The binder covered a mostly helical surface of a bacterial DUF2780 domain-containing protein, where leucines and alanines lay among glycines, serines and an aspartate in a loop. Nothing here was measured: structures and outcomes alike were computed.

Target sequence: MELIKLLTEKLGVSQDQAQGGAGLLFQLAKDKLGPEDFGQIAQQVPGIDAMVESAPESGMLGSALKGLASGLGGGNAGLGNLAGLAGGFSKLGMDSGMIGKFVPVLLSFVQAKGGEALKGMLSRALS

Starting nanobody (VHH), numbered sequentially along the chain: QVQLQESGGGLVQPGGSLRLSCAASGSISGFLVMGWYRQDPGKGRELVALINILGGTEYAGSVKGRFTISRDNAKNTVYLEMSSLKPEDTAVYYCNAVDADRDGRFVEFWGQGTQVTVSS

The predicted pose of the binder on its target:
């Protein structure tokens, strides 16, 4: 798959890590966007359903969220989703910093396939 | 051991601009959230701005529209671009970073702070 090859080449991850990491991020986007909007992305990303299906389940990651640190203070945008992503990446053998490396590759791929509008949709769904 | 180092503070006139930087060093590859807090003498630290690893941001109401947070995930660096500075922005500005361990518990790191003084 073109996206998986791009991820392995650019980031030095395994095929399983690329598929799982992309799947986790696309699952987040799907949950945020709903079926119609996510369908527009899916039309441009062959195999996206398989990637989402192969991703670690957020439920297992959700139990790891119980340790929210009280030291963050007020504004705390989306920490639950981020801890879930970090847990999923960890199960795949990737640290949380790899999340930040995956996202630009996904956005660039989607932009190349579906233009700036589709990139913008994905970017907003992930943030 | 993770260390956060702020730079870019200083003295500026009202209406002026500054850019704060905070670079992380150590054995961590990235953070889920990075941000800036500030502390007036004799008061607790207050939130200024946060940015998460996906690009989502939050701002304190008092700085919204004047300050912009950004991050470079490849460099593990967060920036705060401050414009239209006011005397009430005078404070020590602290860099903050948050990651999660394998159990989903947050681990928090703080810089030593950089002084920003807005005075005529």
């Amino acid at each position: 798959m073109e996206l998986i090859k791009l991820l392995t080449e650019k980031l030095g991850v395994s095929q399983d890590q690329a598929q799982g990491g992309a799947g986790l991020l696309f699952q987040l986007a799907k949950d945020k966007l709903g079926p119609e909007d996510f369908g527009q992305i899916a039309q441009q990303v062959p195999g996206i359903d398989a990637m989402v299906e192969s991703a670690p389940e957020s439920g297992m990651l959700g139990s790891a969220l119980k340790g929210l640190a009280s030291g963050l203070g007020g504004g705390n945008a989306g920490l639950g989703n981020l801890a879930g992503l970090a847990g999923g990446f960890s199960k795949l053998g990737m640290d949380s910093g790899m999340i930040g490396k995956f996202v630009p590759v996904l956005l660039s791929f989607v932009q190349a396939k579906g233009g700036e509008a589709l990139k913008g949709m994905l970017s907003r769904a992930l943030s | 051991q993770v260390q956060l180092q702020e730079s870019g503070g200083g003295l500026v006139q009202p209406g002026g601009s500054l850019r704060l930087s905070c670079a992380a060093s150590g054995s961590i590859s990235g953070f889920l959230v990075m941000g800036w807090y500030r502390q007036d003498p004799g008061k607790g630290r207050e939130l200024v701005a946060l940015i998460n690893i996906l690009g989502g941001t939050e701002y304190a109401g008092s700085v919204k529209g004047r300050f912009t947070i950004s991050r470079d995930n490849a460099k593990n660096t967060v920036y705060l671009e401050m414009s239209s500075l006011k005397p009430e922005d005078t404070a020590v500005y602290y860099c903050n970073a948050v990651d999660a361990d394998r159990d989903g518990r947050f681990v928090e790191f703080w810089g030593q702070g950089t002084q920003v003084t807005v005075s005529s």

At the start, the binder's CDR1 met target Leu82, Ala86, Asp95 and Ser96, while CDR2 lay against a patch that included Leu82, Ile99 and Leu126. CDR3 touched target Leu68, Leu72 and Leu79 and hydrogen-bonded to Ser96.

Trial 1 put valine in place of Asp103, a CDR3 residue that only grazed target Ala64. In the mutant, predicted binding was preserved, and the change was not kept. The valine found no lasting contact, suggesting that this position contributed little to the interface.

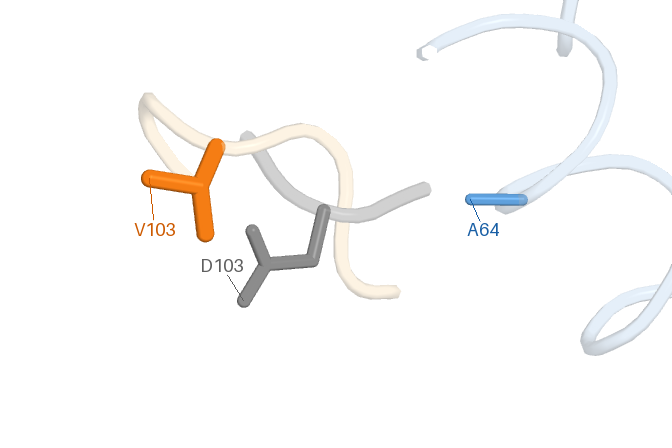
Valine in place of Asp103 near target Ala64, with the old side chain gray, the new one orange and the target blue. Each close-up shows one of several predicted models, with close polar atoms joined by dashes; a bond that most other predictions lack is treated as absent in the text.

Trial 2 put lysine in place of Leu32, which rested in CDR1 against target Leu82, Ala86 and Ser96. For this variant, the predicted strength of binding shrank sharply. No reliable pose emerged, probably because a charged amine was costly to bury against a largely nonpolar patch.

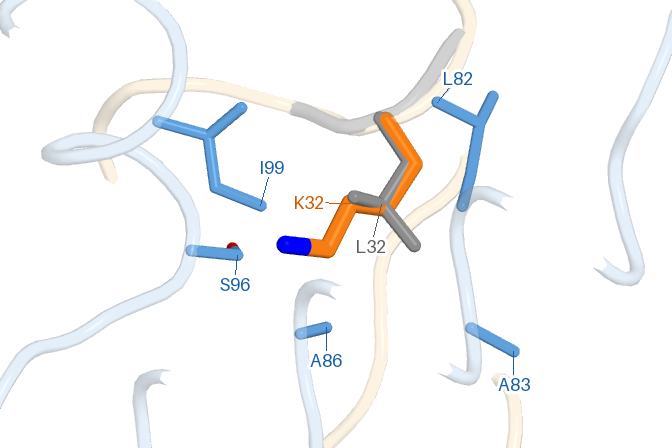
Lysine in place of Leu32, laid onto the earlier pose, near target Leu82, Ala86 and Ser96.

Trial 3 put isoleucine in place of Leu32, facing the same target residues. Compared with the starting design, it produced tighter predicted binding and was carried forward. Ile32 itself kept only target Leu82, but binder Ala100 gained target Ala83, and binder Arg102 met target Ser90 and hydrogen-bonded to its backbone. A differently branched, still nonpolar side chain may have let CDR3 settle closer.

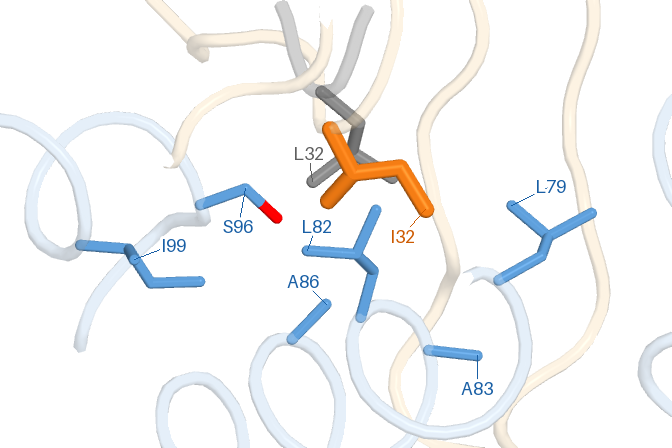
Isoleucine in place of Leu32, near target Leu82, Ala83 and Ala86.

Trial 4 combined serine in place of Ile32, which touched target Leu82, with leucine in place of Gly104, a CDR3 residue that skimmed target Ala64 and Ala83. The predicted outcome was a large loss of affinity. The binder could not be placed with confidence. Lost nonpolar contact, crowding in CDR3 or both could have been responsible.

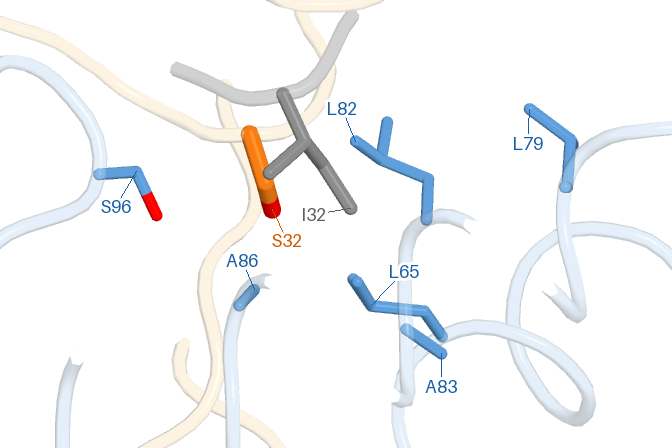
Serine in place of Ile32, near target Leu79, Leu82 and Ala86.

Trial 5 put asparagine in place of Leu54, which lay in CDR2 against target Leu82, Leu126 and Ser127. Against the best design so far, it was computed to be far worse. There was no dependable pose, and a polar amide was probably a poor partner for the target's leucines.

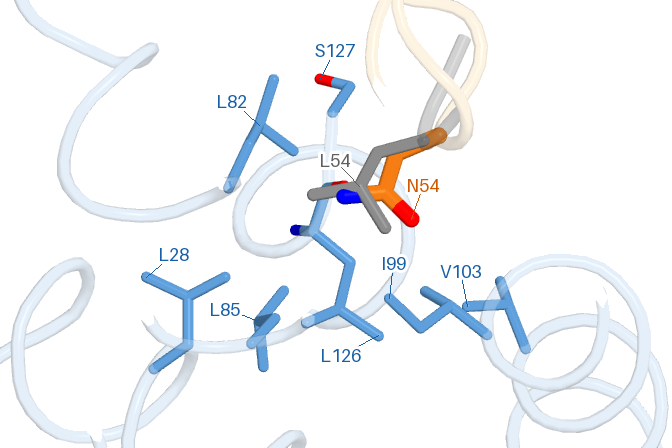
Asparagine in place of Leu54, laid onto the earlier pose, near target Leu82, Leu126 and Ser127.

Trial 6 paired aspartate in place of Ile53 in CDR2 with isoleucine in place of Glu108 in CDR3. Ile53 had touched target Ile99 and Gly100, and Glu108 had touched target Leu68 and Ala69. With both installed, the nanobody was predicted to be a far inferior binder, and its pose was uncertain. A charge beside target Ile99 was a plausible cause, but neither change was tried alone.

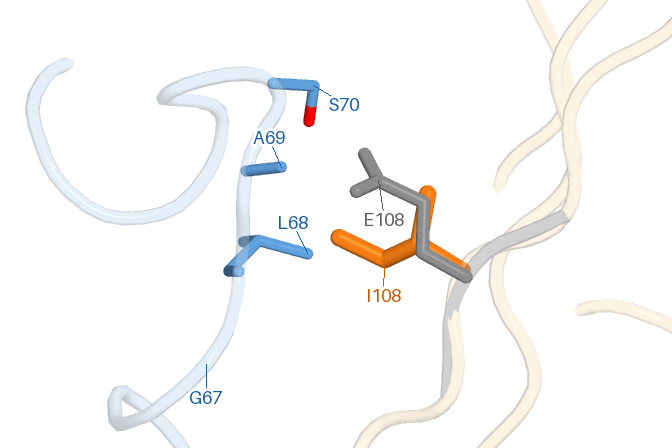
Isoleucine in place of Glu108, laid onto the earlier pose, near target Leu68 and Ala69.

Trial 7 put tryptophan in place of Leu50 in CDR2 and methionine in place of Phe106 in CDR3. Leu50 had contacted target Leu72, while Phe106 had covered target Leu65, Leu68, Leu79 and Ala83. The double mutant showed enhanced predicted binding, and both changes were kept. Trp50 only brushed target Leu72, Gly75 and Asn76, Met106 traded target Leu65 for Ala64, and binder Ile32 gained target Ala83. Flexible methionine may have fitted the helical surface more easily, though the gain could not be assigned to either change.

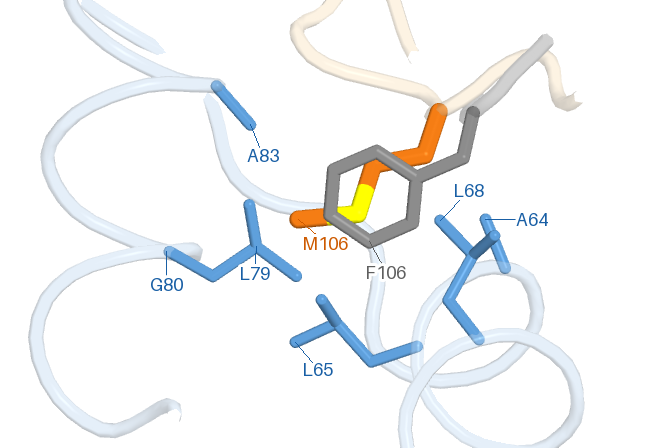
Methionine in place of Phe106, near target Ala64, Leu68, Leu79 and Ala83.

Trial 8 put histidine in place of Asn52, a CDR2 neighbor of target Leu82. For this variant, the modelled strength of binding fell. Histidine still reached Leu82, but the pose moved. Binder Trp50 gained target Leu72 and Leu79, while binder Ile32 and Ala100 lost target Ala83 and binder Met106 lost target Leu79. The bulkier ring may have pushed the loops out of position.

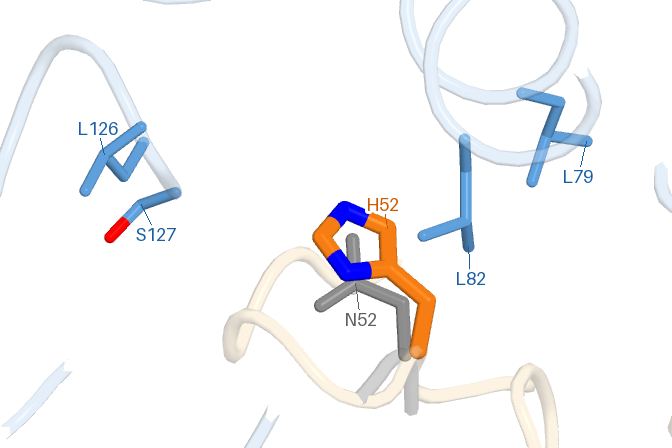
Histidine in place of Asn52, near target Leu79 and Leu82.

Trial 9 put serine in place of Leu54, which still touched target Leu82, Leu126 and Ser127. Compared with the best design so far, this produced much looser predicted binding. No trustworthy pose was found. As with asparagine, a smaller, polar side chain probably left the target's nonpolar patch poorly covered.

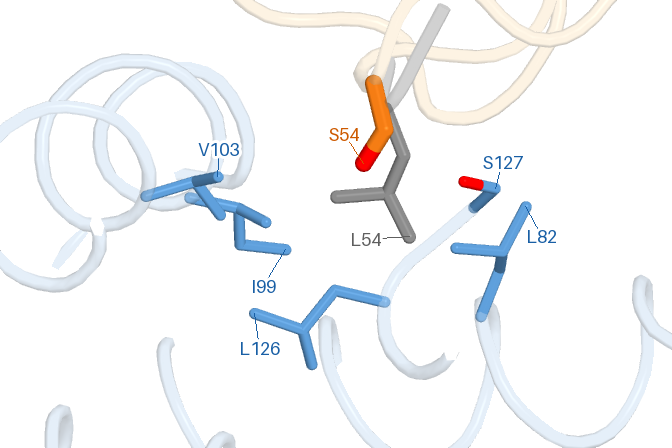
Serine in place of Leu54, laid onto the earlier pose, near target Leu82, Leu126 and Ser127.

Trial 10 put aspartate in place of Phe31, a CDR1 residue with no persistent target contact. The prediction was a steep loss of affinity, with no settled pose. Target contacts did not explain this, although the ring may have supported the loop's shape from within.

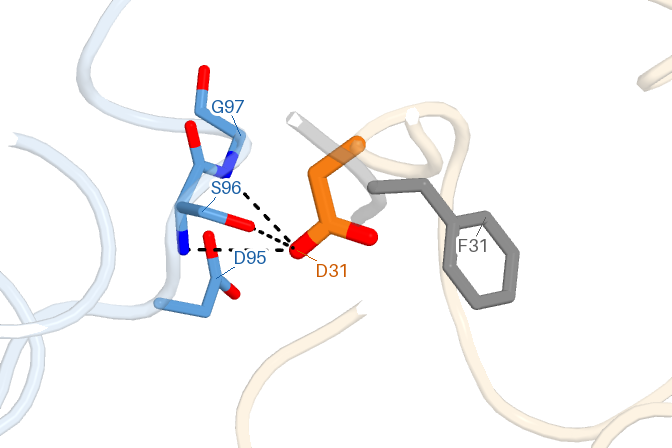
Aspartate in place of Phe31, with target Asp95, Ser96 and Gly97.

Trial 11 put isoleucine in place of Asn96, at the base of the binder's CDR3, where it had lightly touched target Leu72. It was computed to be better than the best design so far and was retained. The isoleucine made no steady target contact, but the binder shifted. Its Ile28 met target Asp95, and its Ser29 hydrogen-bonded to that aspartate through both backbone and side chain. Binder Ile32 and Ala100 left target Ala83, and binder Leu54 left target Leu82. The benefit therefore seemed indirect, perhaps arising from a better seating of CDR1.

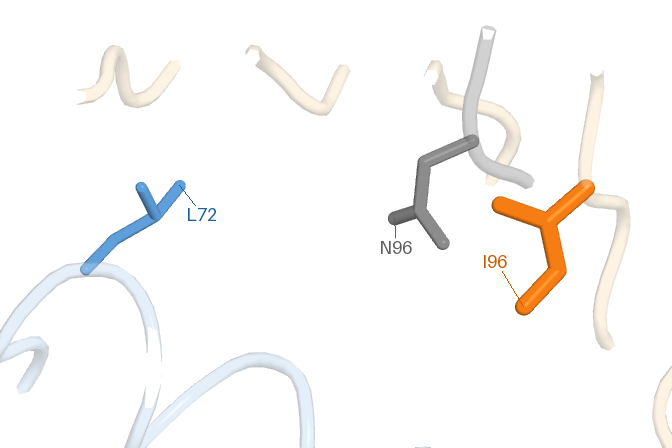
Isoleucine in place of binder Asn96, with target Leu72.

Trial 12 put valine in place of Arg102 in CDR3, by then only in glancing contact with target Ser90. With valine installed, the nanobody was expected to be an equivalent binder, so arginine stayed. Valine grazed the same serine, and binder Trp50 lost a contact with target Leu82. The arginine's charge apparently mattered little in this pose.

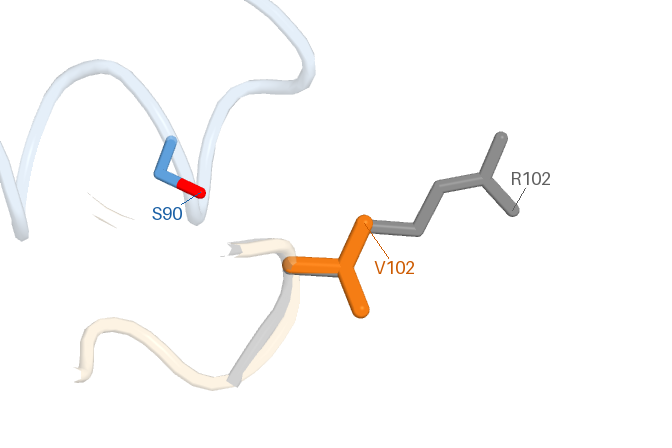
Valine in place of Arg102, beside target Ser90.

Trial 13 put phenylalanine in place of Gly30, whose CDR1 backbone hydrogen-bonded to the backbone of target Gly97. The mutant's predicted binding was diminished. The ring lay on target Asp95 and Ser96, and the binder moved, gaining contacts with target Leu68, Leu72 and Ala83. However, binder Ile28 and Ser29 lost their hold on Asp95, and the new packing probably failed to repay the broken hydrogen bonds.

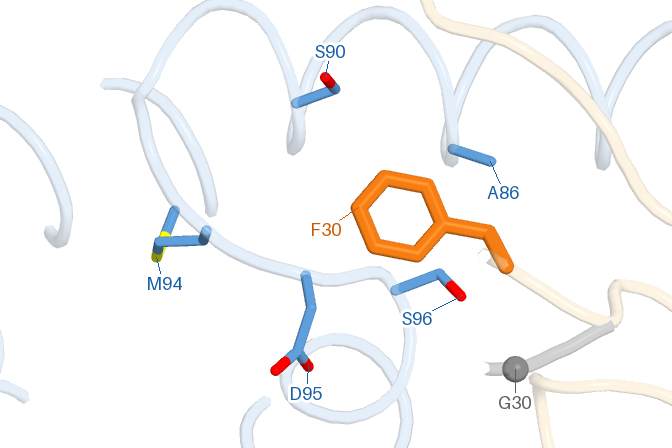
Phenylalanine in place of Gly30, with the old binder laid onto the new pose, near target Asp95 and Ser96.

Trial 14 put proline in place of Val33, which sat in CDR1 against target Leu65 and Leu68. For this variant, the predicted strength of binding dropped greatly, and no convincing pose remained. Proline lacks an amide hydrogen and restricts the backbone, so it may have distorted the end of the loop.

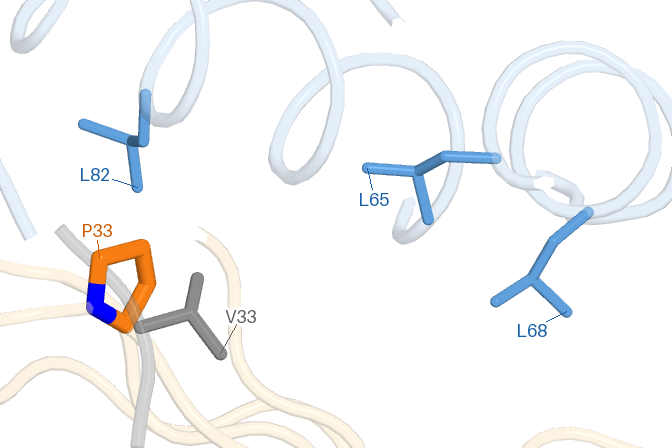
Proline in place of Val33, near target Leu65, Leu68 and Leu82.

Trial 15 put proline in place of Met106, which now reached from CDR3 to target Gly62, Leu65 and Ala86. Relative to the best design so far, it gave looser modelled binding. Proline kept only Leu65. The shifted binder regained contacts with target Leu82 and Ala83, but its Ile28 left target Asp95 and its Gly30 lost the bond to target Gly97. A short, rigid residue probably could not span the surface that methionine had covered.

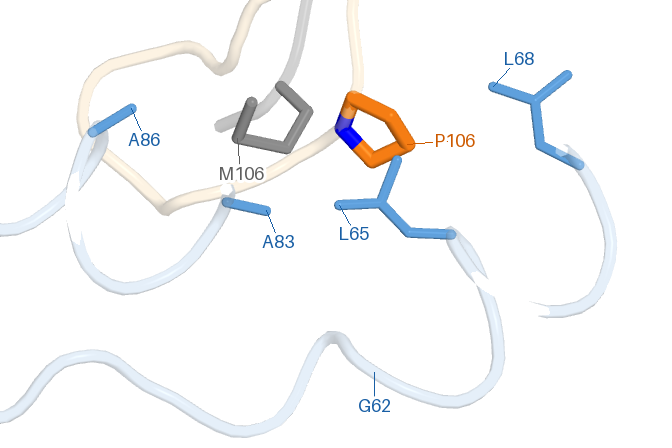
Proline in place of Met106, near target Gly62, Leu65 and Ala86.

Trial 16 put phenylalanine in place of Leu54, whose contacts had narrowed to target Leu126 and Ser127. The predicted outcome was a gain of affinity, and the change was kept. The ring held both contacts and added target Leu25, Leu28, Leu82, Leu85, Ile99 and Val103, while binder Glu58 lost target Leu72. It appeared to fill a hydrophobic pocket that leucine had only partly occupied, which would also explain why asparagine and serine fared so poorly.

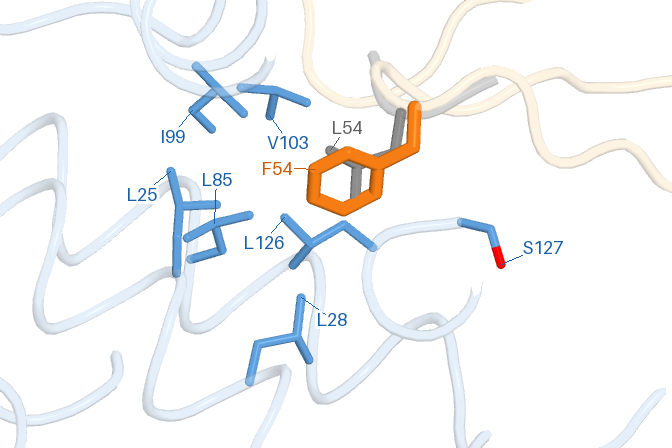
Phenylalanine in place of Leu54, among target Leu25, Leu28, Leu85, Ile99, Val103 and Leu126.

The best design overall came from trial 16 and carried Ile32, Trp50, Phe54, Ile96 and Met106. It was predicted to bind far better than the starting nanobody, with a confidently modelled interface.

Final sequence: QVQLQESGGGLVQPGGSLRLSCAASGSISGFIVMGWYRQDPGKGRELVAWINIFGGTEYAGSVKGRFTISRDNAKNTVYLEMSSLKPEDTAVYYCIAVDADRDGRMVEFWGQGTQVTVSS

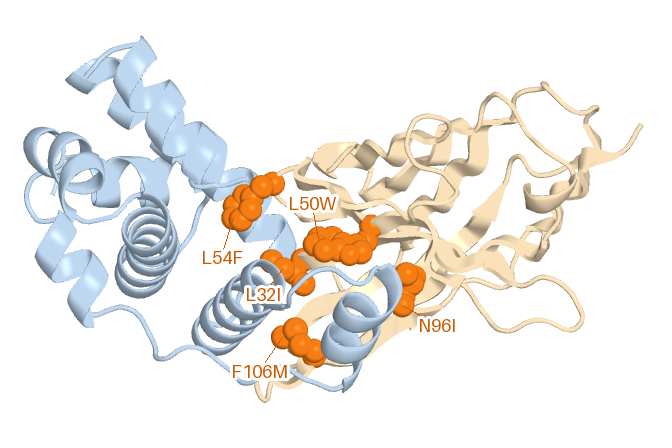
The final complex, with the target pale blue, the binder pale orange and the side chains that differ from the start as orange spheres.

Taken together, the predictions favored nonpolar side chains on the target's helices and hydrogen bonds around its Asp95. Binder position 54 did best with a large hydrophobic ring, and position 32 with isoleucine against target Leu82. Binder Val33, Leu47 and Ile53 extended the nonpolar cover, as did Trp50 and Met106, which were introduced only as a pair. The polar anchors were binder Ser29 on target Asp95, binder Gly30 on target Gly97 and binder Asp99 on target Ser96. Binder Phe31 and Ile96 seemed to help without steady target contact, whereas valine at binder position 102 or 103 made little difference. The predictions disfavored lysine at binder position 32, aspartate at 31, small polar residues at 54, bulky rings at 30 or 52, and proline at 33 or 106.